The target is a DUF305 domain-containing protein from Alphaproteobacteria: MMDYGSMDHSQMDHGSMMESVDPAAAATPSTRAFKAANSTMHQNMAIPYSGDADKDFIAGMIPHHEGAVAMARVVLEHGKDPEIRKLAEDIIAAQDREISQMKTWQAKNAKP

The starting binder is an antibody Fv: VH: EVQLVQSGAEVKKPGSSVKVSCKASGYTFTDYYMHWVRQAPGQGLEWIGEIDPEYDITKYNQKFKDRATLTVDKSTSTAYMELSSLRSEDTAVYYCARGRDPSKLGGLDVWGQGTLVTVSS VL: DIQMTQSPSSVSASVGDRVTITCKASQSVYSFLAWYQQKPGKSPKLLIYKVGTRESGVPSRFSDSGSGTDFTLTISSLQPEDFATYFCQQSLESPWTFGGGTKVEIK

Co-folded model of the target and the binder:
């Protein structure tokens, strides 16, 4: 507790703001899984924009939805609250349906 | 190149133990879960368990929980699977396989070559 | 445990044929399903994961579909290197479970 009170805020802005502030939390399997889902989503959303809004929307929204589904799965594996677990199930079902729709569109429109 | 190289074939008597090694290379060992899967001759695949090499956190198929032990040696990037109280039905090829990421969405993307363990009197 | 049931257990096909393999889960696994190819004497090879995502280097003739409990793998035009055994696998919950396999043989 006292250790965090002496930290330099400018250093936190540069190095640690989004990764972890609590070593015990960093050690848990759920934290690792959430960080992996977020990192993968961020990487895959960094698409080379074509200037075609339809294609660019689909190319970015597929990885965005996959990230949300991955986070919901973390809740199904590690979460305990029945209400939050039910929410995670509903998110997976809805976003998987939308991912399927987007991938179908993409396959029909995958031209050189 | 990402590789998983397993120890050689073993012949064991019923009631004994076997310890199979899996040496990982070409990636950061502690970033990925290691899984163990076996395949009896002419049969399908059976998941034994997984280990998080960062924190030594294990999860086992209940079928093997009392007989299987998964460990890692971070300094050599090597995973181990020990199976005790061997029976003839434990005769199988044992694989180590890397989980694609800790969220477990990506399946088992890299597999070792397999280790045949034969249990016979 | 979530049971994974594959059908058929084997199929005889010719080069160029369209091959469809089905996989049923005993309860919903949403889209947390992967497909593997295994050739005799070799380790399994990941083909597709999280329904619809092909592993790098996997030819586009391999595709899958489904959600919930019913899934299919399709090989749109069978090639000589595709004669192998194929497994589905759910990764929703432990223990991770595999289908019994489907052997694709030359006719």
């Amino acid at each position: 507790m006292m250790d965090y009170g002496s930290m330099d805020h400018s250093q936190m802005d540069h190095g640690s703001m989004m990764e972890s502030v609590d070593p015990a939390a960093a050690a848990t399997p759920s934290t690792r899984a959430f960080k992996a889902a977020n990192s993968t989503m961020h990487q895959n959303m960094a698409i080379p924009y074509s200037g075609d809004a339809d294609k660019d929307f689909i190319a970015g929204m597929i990885p965005h939805h996959e990230g949300a589904v991955a986070m919901a799965r973390v809740v199904l594996e590690h979460g305990k609250d029945p209400e939050i677990r039910k929410l995670a199930e509903d998110i997976i079902a809805a976003q998987d349906r939308e991912i399927s729709q987007m991938k179908t569109w993409q396959a029909k429109n995958a031209k050189p | 190149e990402v590789q998983l190289v397993q120890s050689g074939a073993e012949v064991k008597k019923p009631g004994s133990s076997v310890k199979v090694s899996c040496k990982a290379s070409g990636y950061t060992f502690t970033d990925y879960y290691m899984h163990w899967v076996r395949q009896a001759p002419g049969q399908g695949l059976e998941w034994i368990g997984e280990i998080d090499p960062e924190y030594d956190i294990t999860k086992y198929n209940q079928k093997f929980k009392d007989r299987a032990t998964l460990t890692v040696d971070k300094s050599t990037s090597t995973a181990y699977m020990e199976l005790s109280s061997l029976r003839s039905e434990d005769t199988a090829v044992y694989y180590c396989a890397r989980g694609r990421d800790p969220s477990k969405l990506g399946g088992l993307d890299v597999w070792g070559q397999g280790t045949l363990v034969t249990v016979s009197s | 445990d979530i049971q994974m049931t594959q059908s058929p257990s084997s199929v005889s096909a010719s080069v160029g044929d369209r091959v469809t393999i089905t996989c049923k889960a005993s309860q919903s696994v949403y889209s947390f399903l992967a497909w593997y190819q295994q050739k005799p004497g070799k380790s399994p090879k990941l083909l597709i994961y999280k329904v619809g995502t092909r592993e790098s280097g996997v030819p586009s003739r391999f595709s899958d579909s489904g959600s919930g409990t019913d899934f299919t793998l399709t090989i749109s035009s069978l090639q000589p290197e595709d004669f192998a055994t194929y497994f589905c696998q759910q990764s929703l919950e432990s223990p991770w479970t595999f289908g019994g396999g489907t052997k694709v043989e030359i006719k």

The site is mostly helical. The heavy chain (HC) covers target A27 and P29 and surrounds R32, while its lysines reach E77. The light chain (LC) lies against V69, R73, E89, I92 and D96. Binder residues carry HC or LC, unprefixed residues are the target's, and numbering is sequential along each chain rather than by an antibody scheme.

All structures and changes in binding here are computed, and none is confirmed by measurement. Each mutant is compared with the template, the best design up to that point.

With HC S103T/K104G and LC Y30F, predicted affinity stays about the same. HC G104 gives up the lysine's salt bridge to E77, but HC T103 packs against A37 and A70 and makes a backbone hydrogen bond to R73, and LC S94 picks up E77. LC F30 still covers E89 and I92. Gains and losses may cancel, and the template stands.

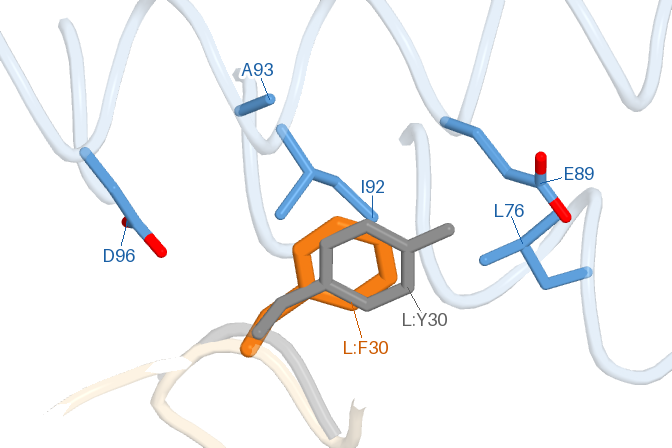
LC Y30F beside E89 and I92, with the old side chain gray, the new one orange and target residues blue. These views use one predicted model apiece and draw its polar contacts as dashes; the text counts only contacts that most of the models share.

Predicted affinity following LC F32Y/K50R turns out much lower. In the template, LC F32 nestles among V69, R73 and I92, and LC K50 pairs with D96. The mutant cannot be placed reliably, so we can only suspect that a hydroxyl is costly in that largely nonpolar spot, or that the bulkier arginine fits poorly.

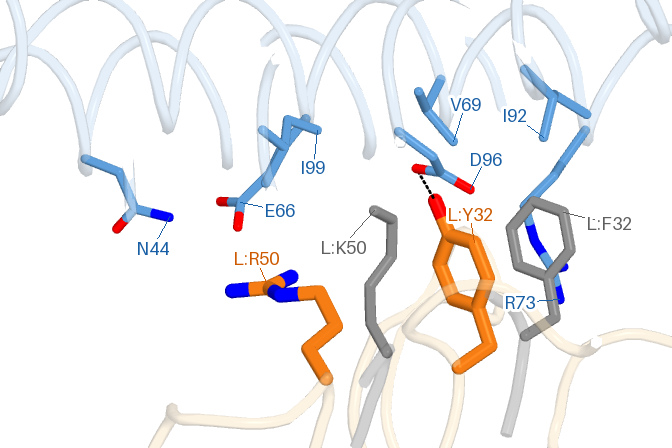
LC F32Y/K50R with V69, R73, I92 and D96.

The modelled interaction with the HC I57R and LC Y30F/L92R mutant benefits. HC R57 stays on P29 and adds a hydrogen bond to the A27 backbone, while LC F30 extends its packing to L76. LC R92 keeps the backbone hydrogen bond to R73 and gains a salt bridge to E89, which leucine cannot offer. The new polar contacts plausibly help, and all three replacements enter the template.

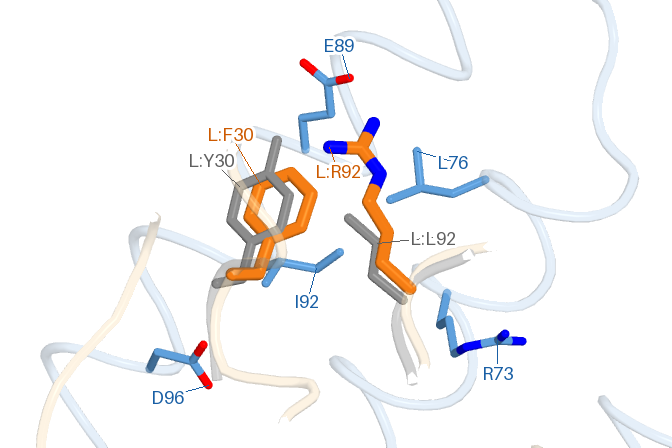
LC Y30F/L92R with R73, L76, E89 and I92.

Owing to HC Y33V/E54W, the complex is expected to weaken. Both original residues only graze R32, with HC Y33 also near P29, and the mutant's geometry is uncertain. Such light contacts do not explain the loss.

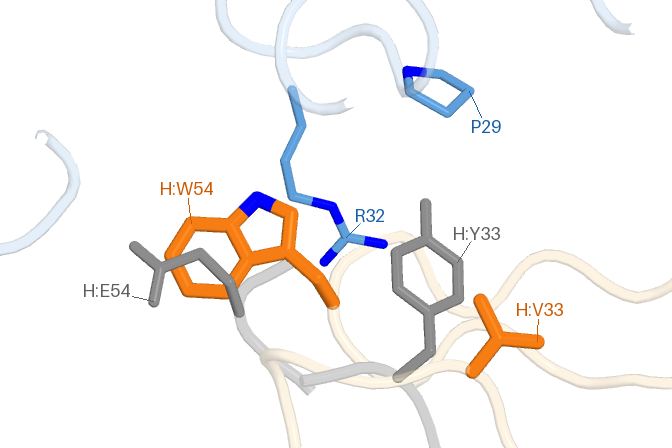
HC Y33V/E54W near P29 and R32.

With LC F30W/F32P, affinity is predicted to fall sharply. The two phenylalanines together cover V69, R73, L76, E89 and I92, and no dependable pose emerges without them. Proline removes an aromatic ring and constrains the backbone, while tryptophan may be too large here.

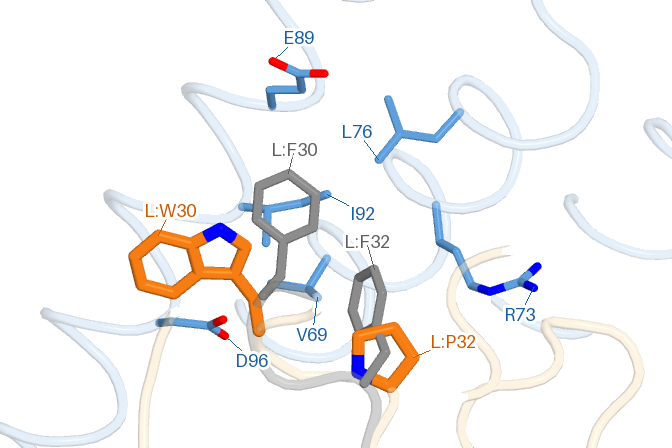
LC F30W/F32P laid onto the template's pose, with V69, R73, L76 and I92.

Computed affinity after HC D52Y/P102A comes out far lower. HC D52 normally forms a salt bridge with R32, and HC P102 rests on R32 and A36. The new contacts are unresolved, but losing both a charge partner and a rigid proline could undo the grip on R32.

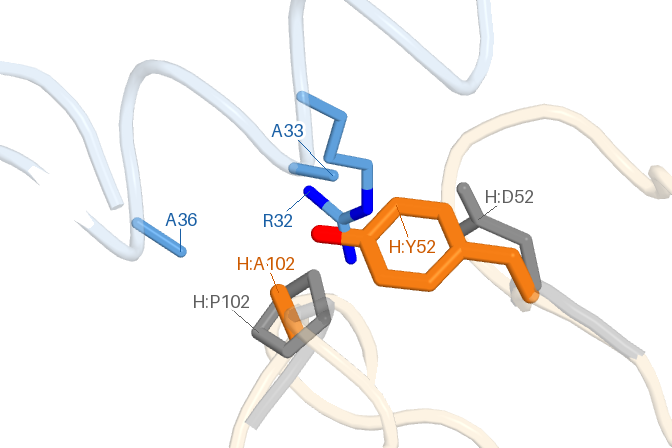
HC D52Y/P102A superposed on the template's pose, with R32, A33 and A36.

The predicted interaction with the LC F30N/F32W mutant suffers badly. The hydrophobic patch under the two phenylalanines is involved, again without a trustworthy model. Asparagine offers L76 and I92 little nonpolar surface, and tryptophan may not fit where LC F32 does.

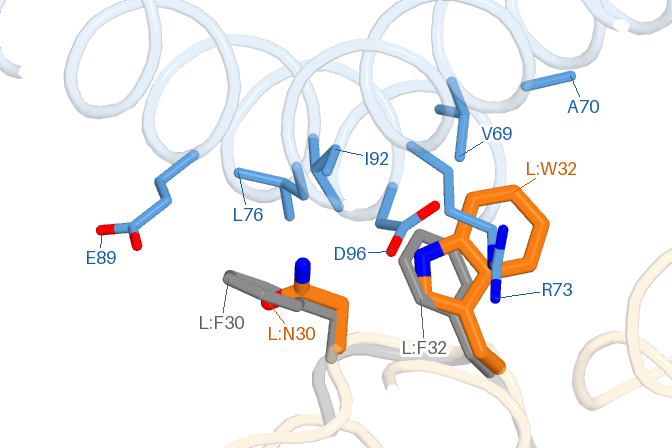
LC F30N/F32W laid onto the template's pose, with V69, L76 and I92.

With HC Y55M/R57K and LC R92H, the modelled complex weakens. The template's residues hydrogen-bond to the backbones of A26 and A27 and form the salt bridge to E89. The mutant's placement is unclear, but methionine lacks the hydroxyl, lysine has fewer hydrogen-bond donors, and histidine is mostly neutral, so each contact is at risk.

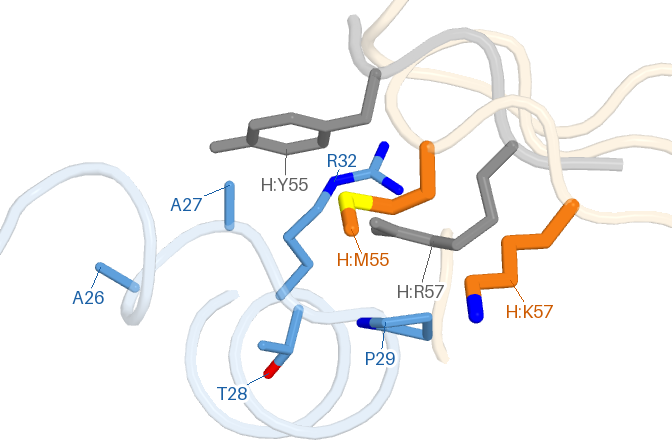
HC Y55M/R57K with A26, A27, P29 and R32.

Given HC Y33D and LC F30K/K50Y, affinity is expected to drop steeply. HC Y33 makes only glancing contact, as does LC K50, now near E66, whereas LC F30 lies on L76, E89 and I92. A charge on that largely greasy surface is a plausible culprit, though there is no reliable structure to check.

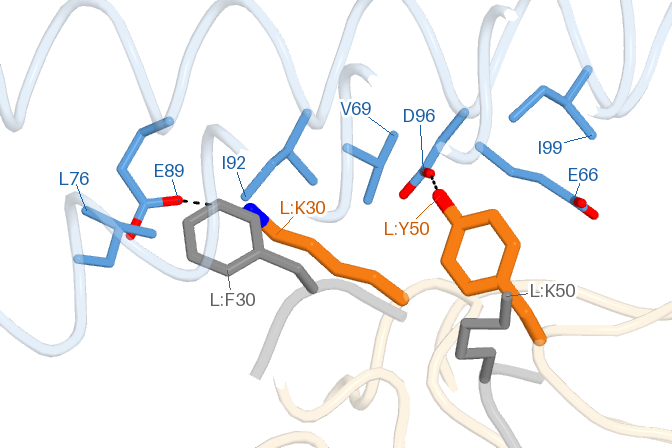
LC F30K/K50Y with E66, L76, E89 and I92.

Predicted affinity following HC Y32F/D52I is much lower. HC Y32 merely brushes target R32, while HC D52 pairs with its charge. The mutant finds no convincing pose, and as with tyrosine at HC 52, the missing carboxylate is the natural suspect.

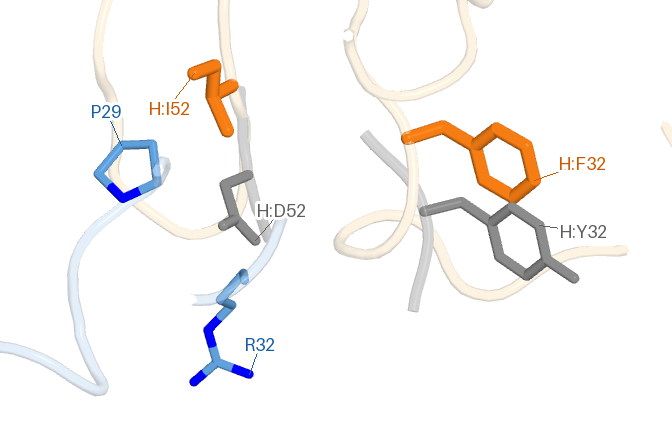
HC Y32F/D52I near P29 and R32.

The interaction with the HC Y55L/K59Y mutant is expected to suffer greatly. HC Y55 lies on A27 and R32 and hydrogen-bonds to the A26 backbone, and HC K59 pairs with E77. Where the new side chains sit is uncertain, but removing the ring and the charge may loosen two separate anchors.

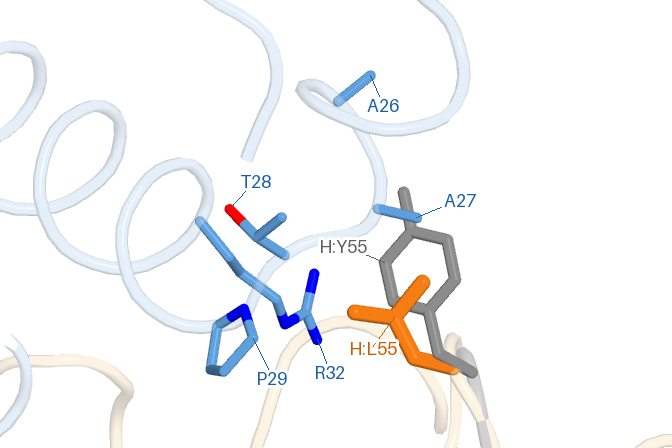
HC Y55L superposed on the template's pose, with A26, A27 and R32.

Owing to HC D31E/Y32H, the computed complex strengthens. Both positions, in the first heavy-chain binding loop, only skim target R32 before and after, so the contacts leave the gain unexplained. The pair joins the template.

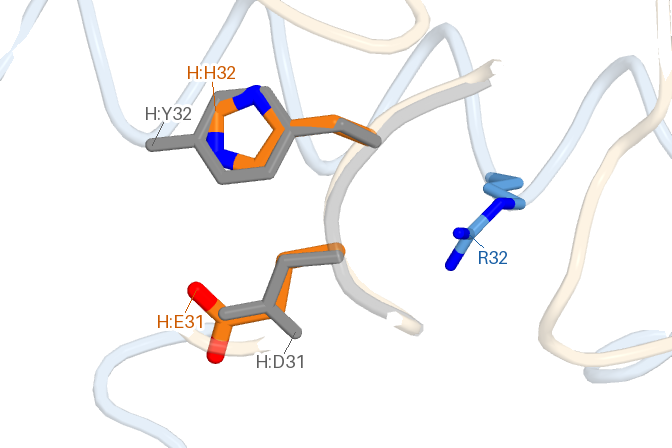
HC D31E/Y32H beside target R32.

With HC Y33W and LC S31N, affinity is predicted to decrease sharply. LC S31 hydrogen-bonds to D96 in the template, while HC Y33 sits at the fringe of P29 and R32. Both replacements add bulk, and asparagine may not reproduce the serine's hydrogen bond, but the model is too uncertain to show which matters.

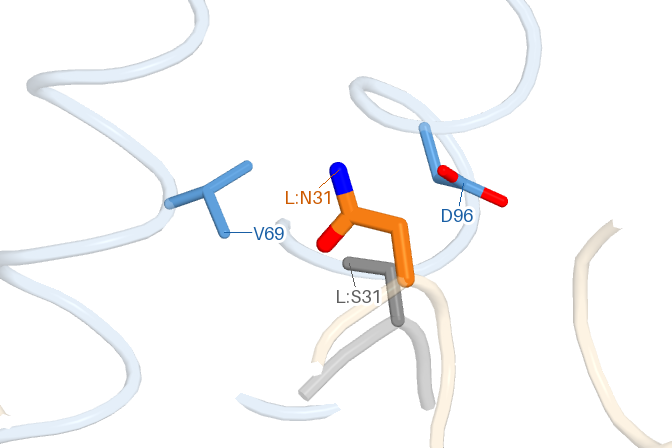
LC S31N with V69 and D96.

Modelled affinity following HC K104F and LC K50N turns out lower. In this template the lysines form salt bridges with E77 and E66, respectively. HC F104 instead packs against R73 and makes a backbone hydrogen bond to it, while LC N50 has no lasting contact. The lost ion pairs seem to outweigh the additions, which include a hydrogen bond from HC D101 to T40.

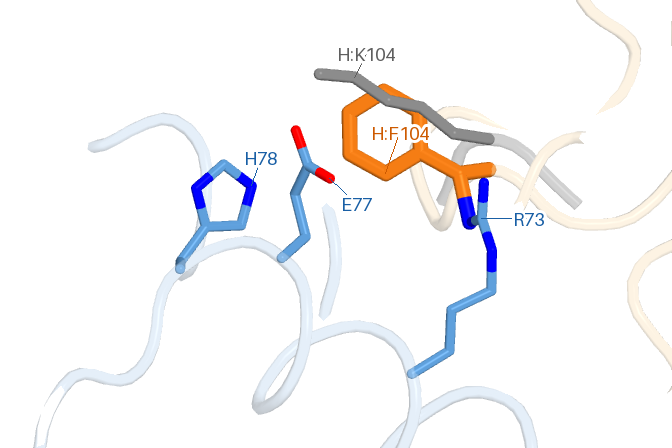
HC K104F with R73, E77 and H78.

The predicted interaction with the HC R57E/S103W mutant benefits. The small HC S103 hardly reaches the helical surface beneath it, whereas HC W103 spreads over A36, A37, T40 and A70, whose short side chains leave room for a broad ring. HC E57 stays on P29 but gives up the hydrogen bond to A27. Nearby, HC E54 gains a salt bridge to R32 and HC Y55 extends over T28 and P29, although R32 loses its hydrogen bond with the HC T30 backbone and some packing. The tryptophan is an attractive explanation, but its effect cannot be separated from the glutamate's. Both pass into the template.

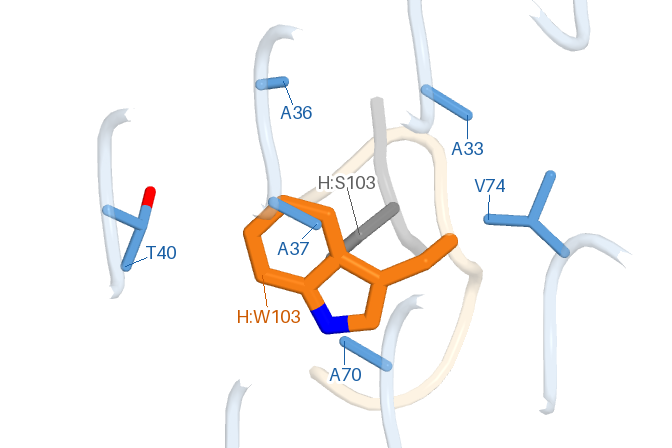
HC S103W with A36, A37, T40 and A70.

Owing to HC E57S/P102K, the complex is expected to weaken. HC S57 no longer holds P29, and HC K102 keeps the proline's contact with A33 but not with A36. HC E54 gains some packing against R32, apparently too little to compensate. Serine may simply be too short, and a flexible, charged lysine seems a poor match for a pair of alanines.

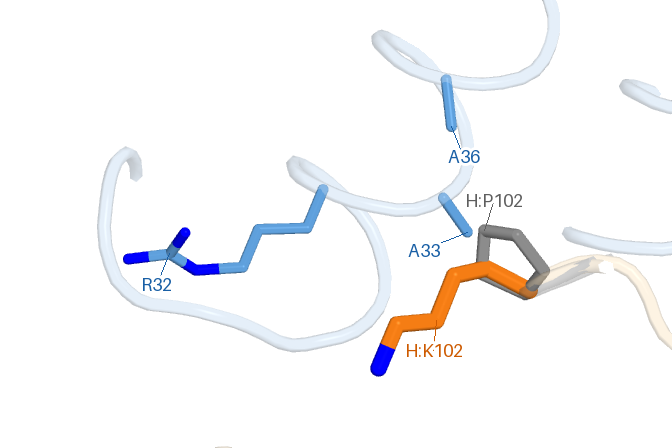
HC P102K with R32, A33 and A36.

With LC S91Y/R92L, computed affinity falls a long way. Both new residues make backbone hydrogen bonds to R73, and HC L105 gains packing on V69 and A70, but the salt bridge to E89 disappears and HC E57 leaves P29. Losing that ion pair is a likely cost, consistent with the earlier gain when arginine arrived at LC 92. The much larger tyrosine, which adds no packing of its own, may share the blame.

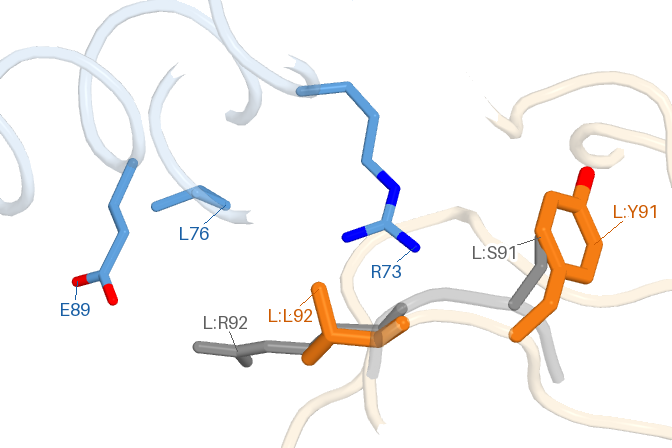
LC S91Y/R92L with R73, L76 and E89.

Predicted affinity after HC E57Y/K104A comes out lower. HC Y57 lies along A27, T28 and P29 and hydrogen-bonds to the A27 backbone, but HC Y55 loses T28 and P29, so much of that packing just changes hands. HC A104 cannot pair with E77, and the salt bridge from HC E54 to R32 also goes. New backbone hydrogen bonds to R32, R73 and E77 seem not to make up the difference, and the template is retained.

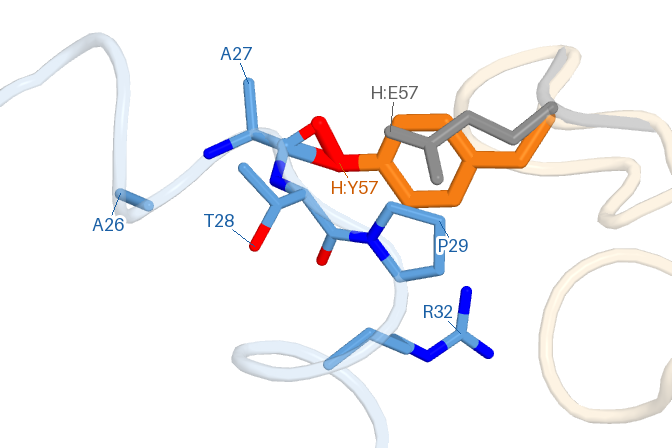
HC E57Y with A27, T28 and P29, the template laid onto the mutant's pose.

The best design overall carries HC D31E/Y32H/I57E/S103W and LC Y30F/L92R. It is predicted to bind far better than the starting Fv, and its interface is modelled with confidence. Its sequence is: VH: EVQLVQSGAEVKKPGSSVKVSCKASGYTFTEHYMHWVRQAPGQGLEWIGEIDPEYDETKYNQKFKDRATLTVDKSTSTAYMELSSLRSEDTAVYYCARGRDPWKLGGLDVWGQGTLVTVSS VL: DIQMTQSPSSVSASVGDRVTITCKASQSVFSFLAWYQQKPGKSPKLLIYKVGTRESGVPSRFSDSGSGTDFTLTISSLQPEDFATYFCQQSRESPWTFGGGTKVEIK

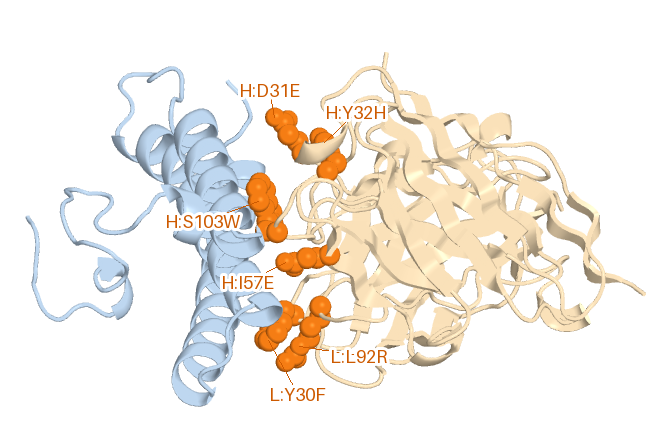
The whole final complex, with the target pale blue, the binder pale orange and the side chains that differ from the start as orange spheres.

Against this target, the predictions favor nonpolar packing flanked by matched charges. On the heavy chain, that means a tyrosine at HC 55 along A27 to P29 and R32, a proline at HC 102 on A33 and A36, and a large aromatic at HC 103 over A36, A37, T40 and A70. On the light chain, they favor phenylalanines at LC 30 and LC 32 around I92. The charges are acids at HC 52 and HC 54 for R32, lysines at HC 59 and HC 104 for E77, and an arginine at LC 92 for E89. Small serines complete the interface, LC S31 hydrogen-bonding to D96 and LC S91 to R73 through its backbone. HC 57 seems more permissive, since isoleucine, arginine and glutamate all reach P29 in successive templates.

The predictions argue against removing those salt bridges, although one mutant lacking HC K104 breaks even alongside other replacements. They also disfavor polar or larger residues in place of the light-chain phenylalanines, and every mutant that alters HC Y33 or LC K50 fares worse, despite the light or shifting contacts there. Because the replacements always come in groups, these preferences for single positions remain inferences.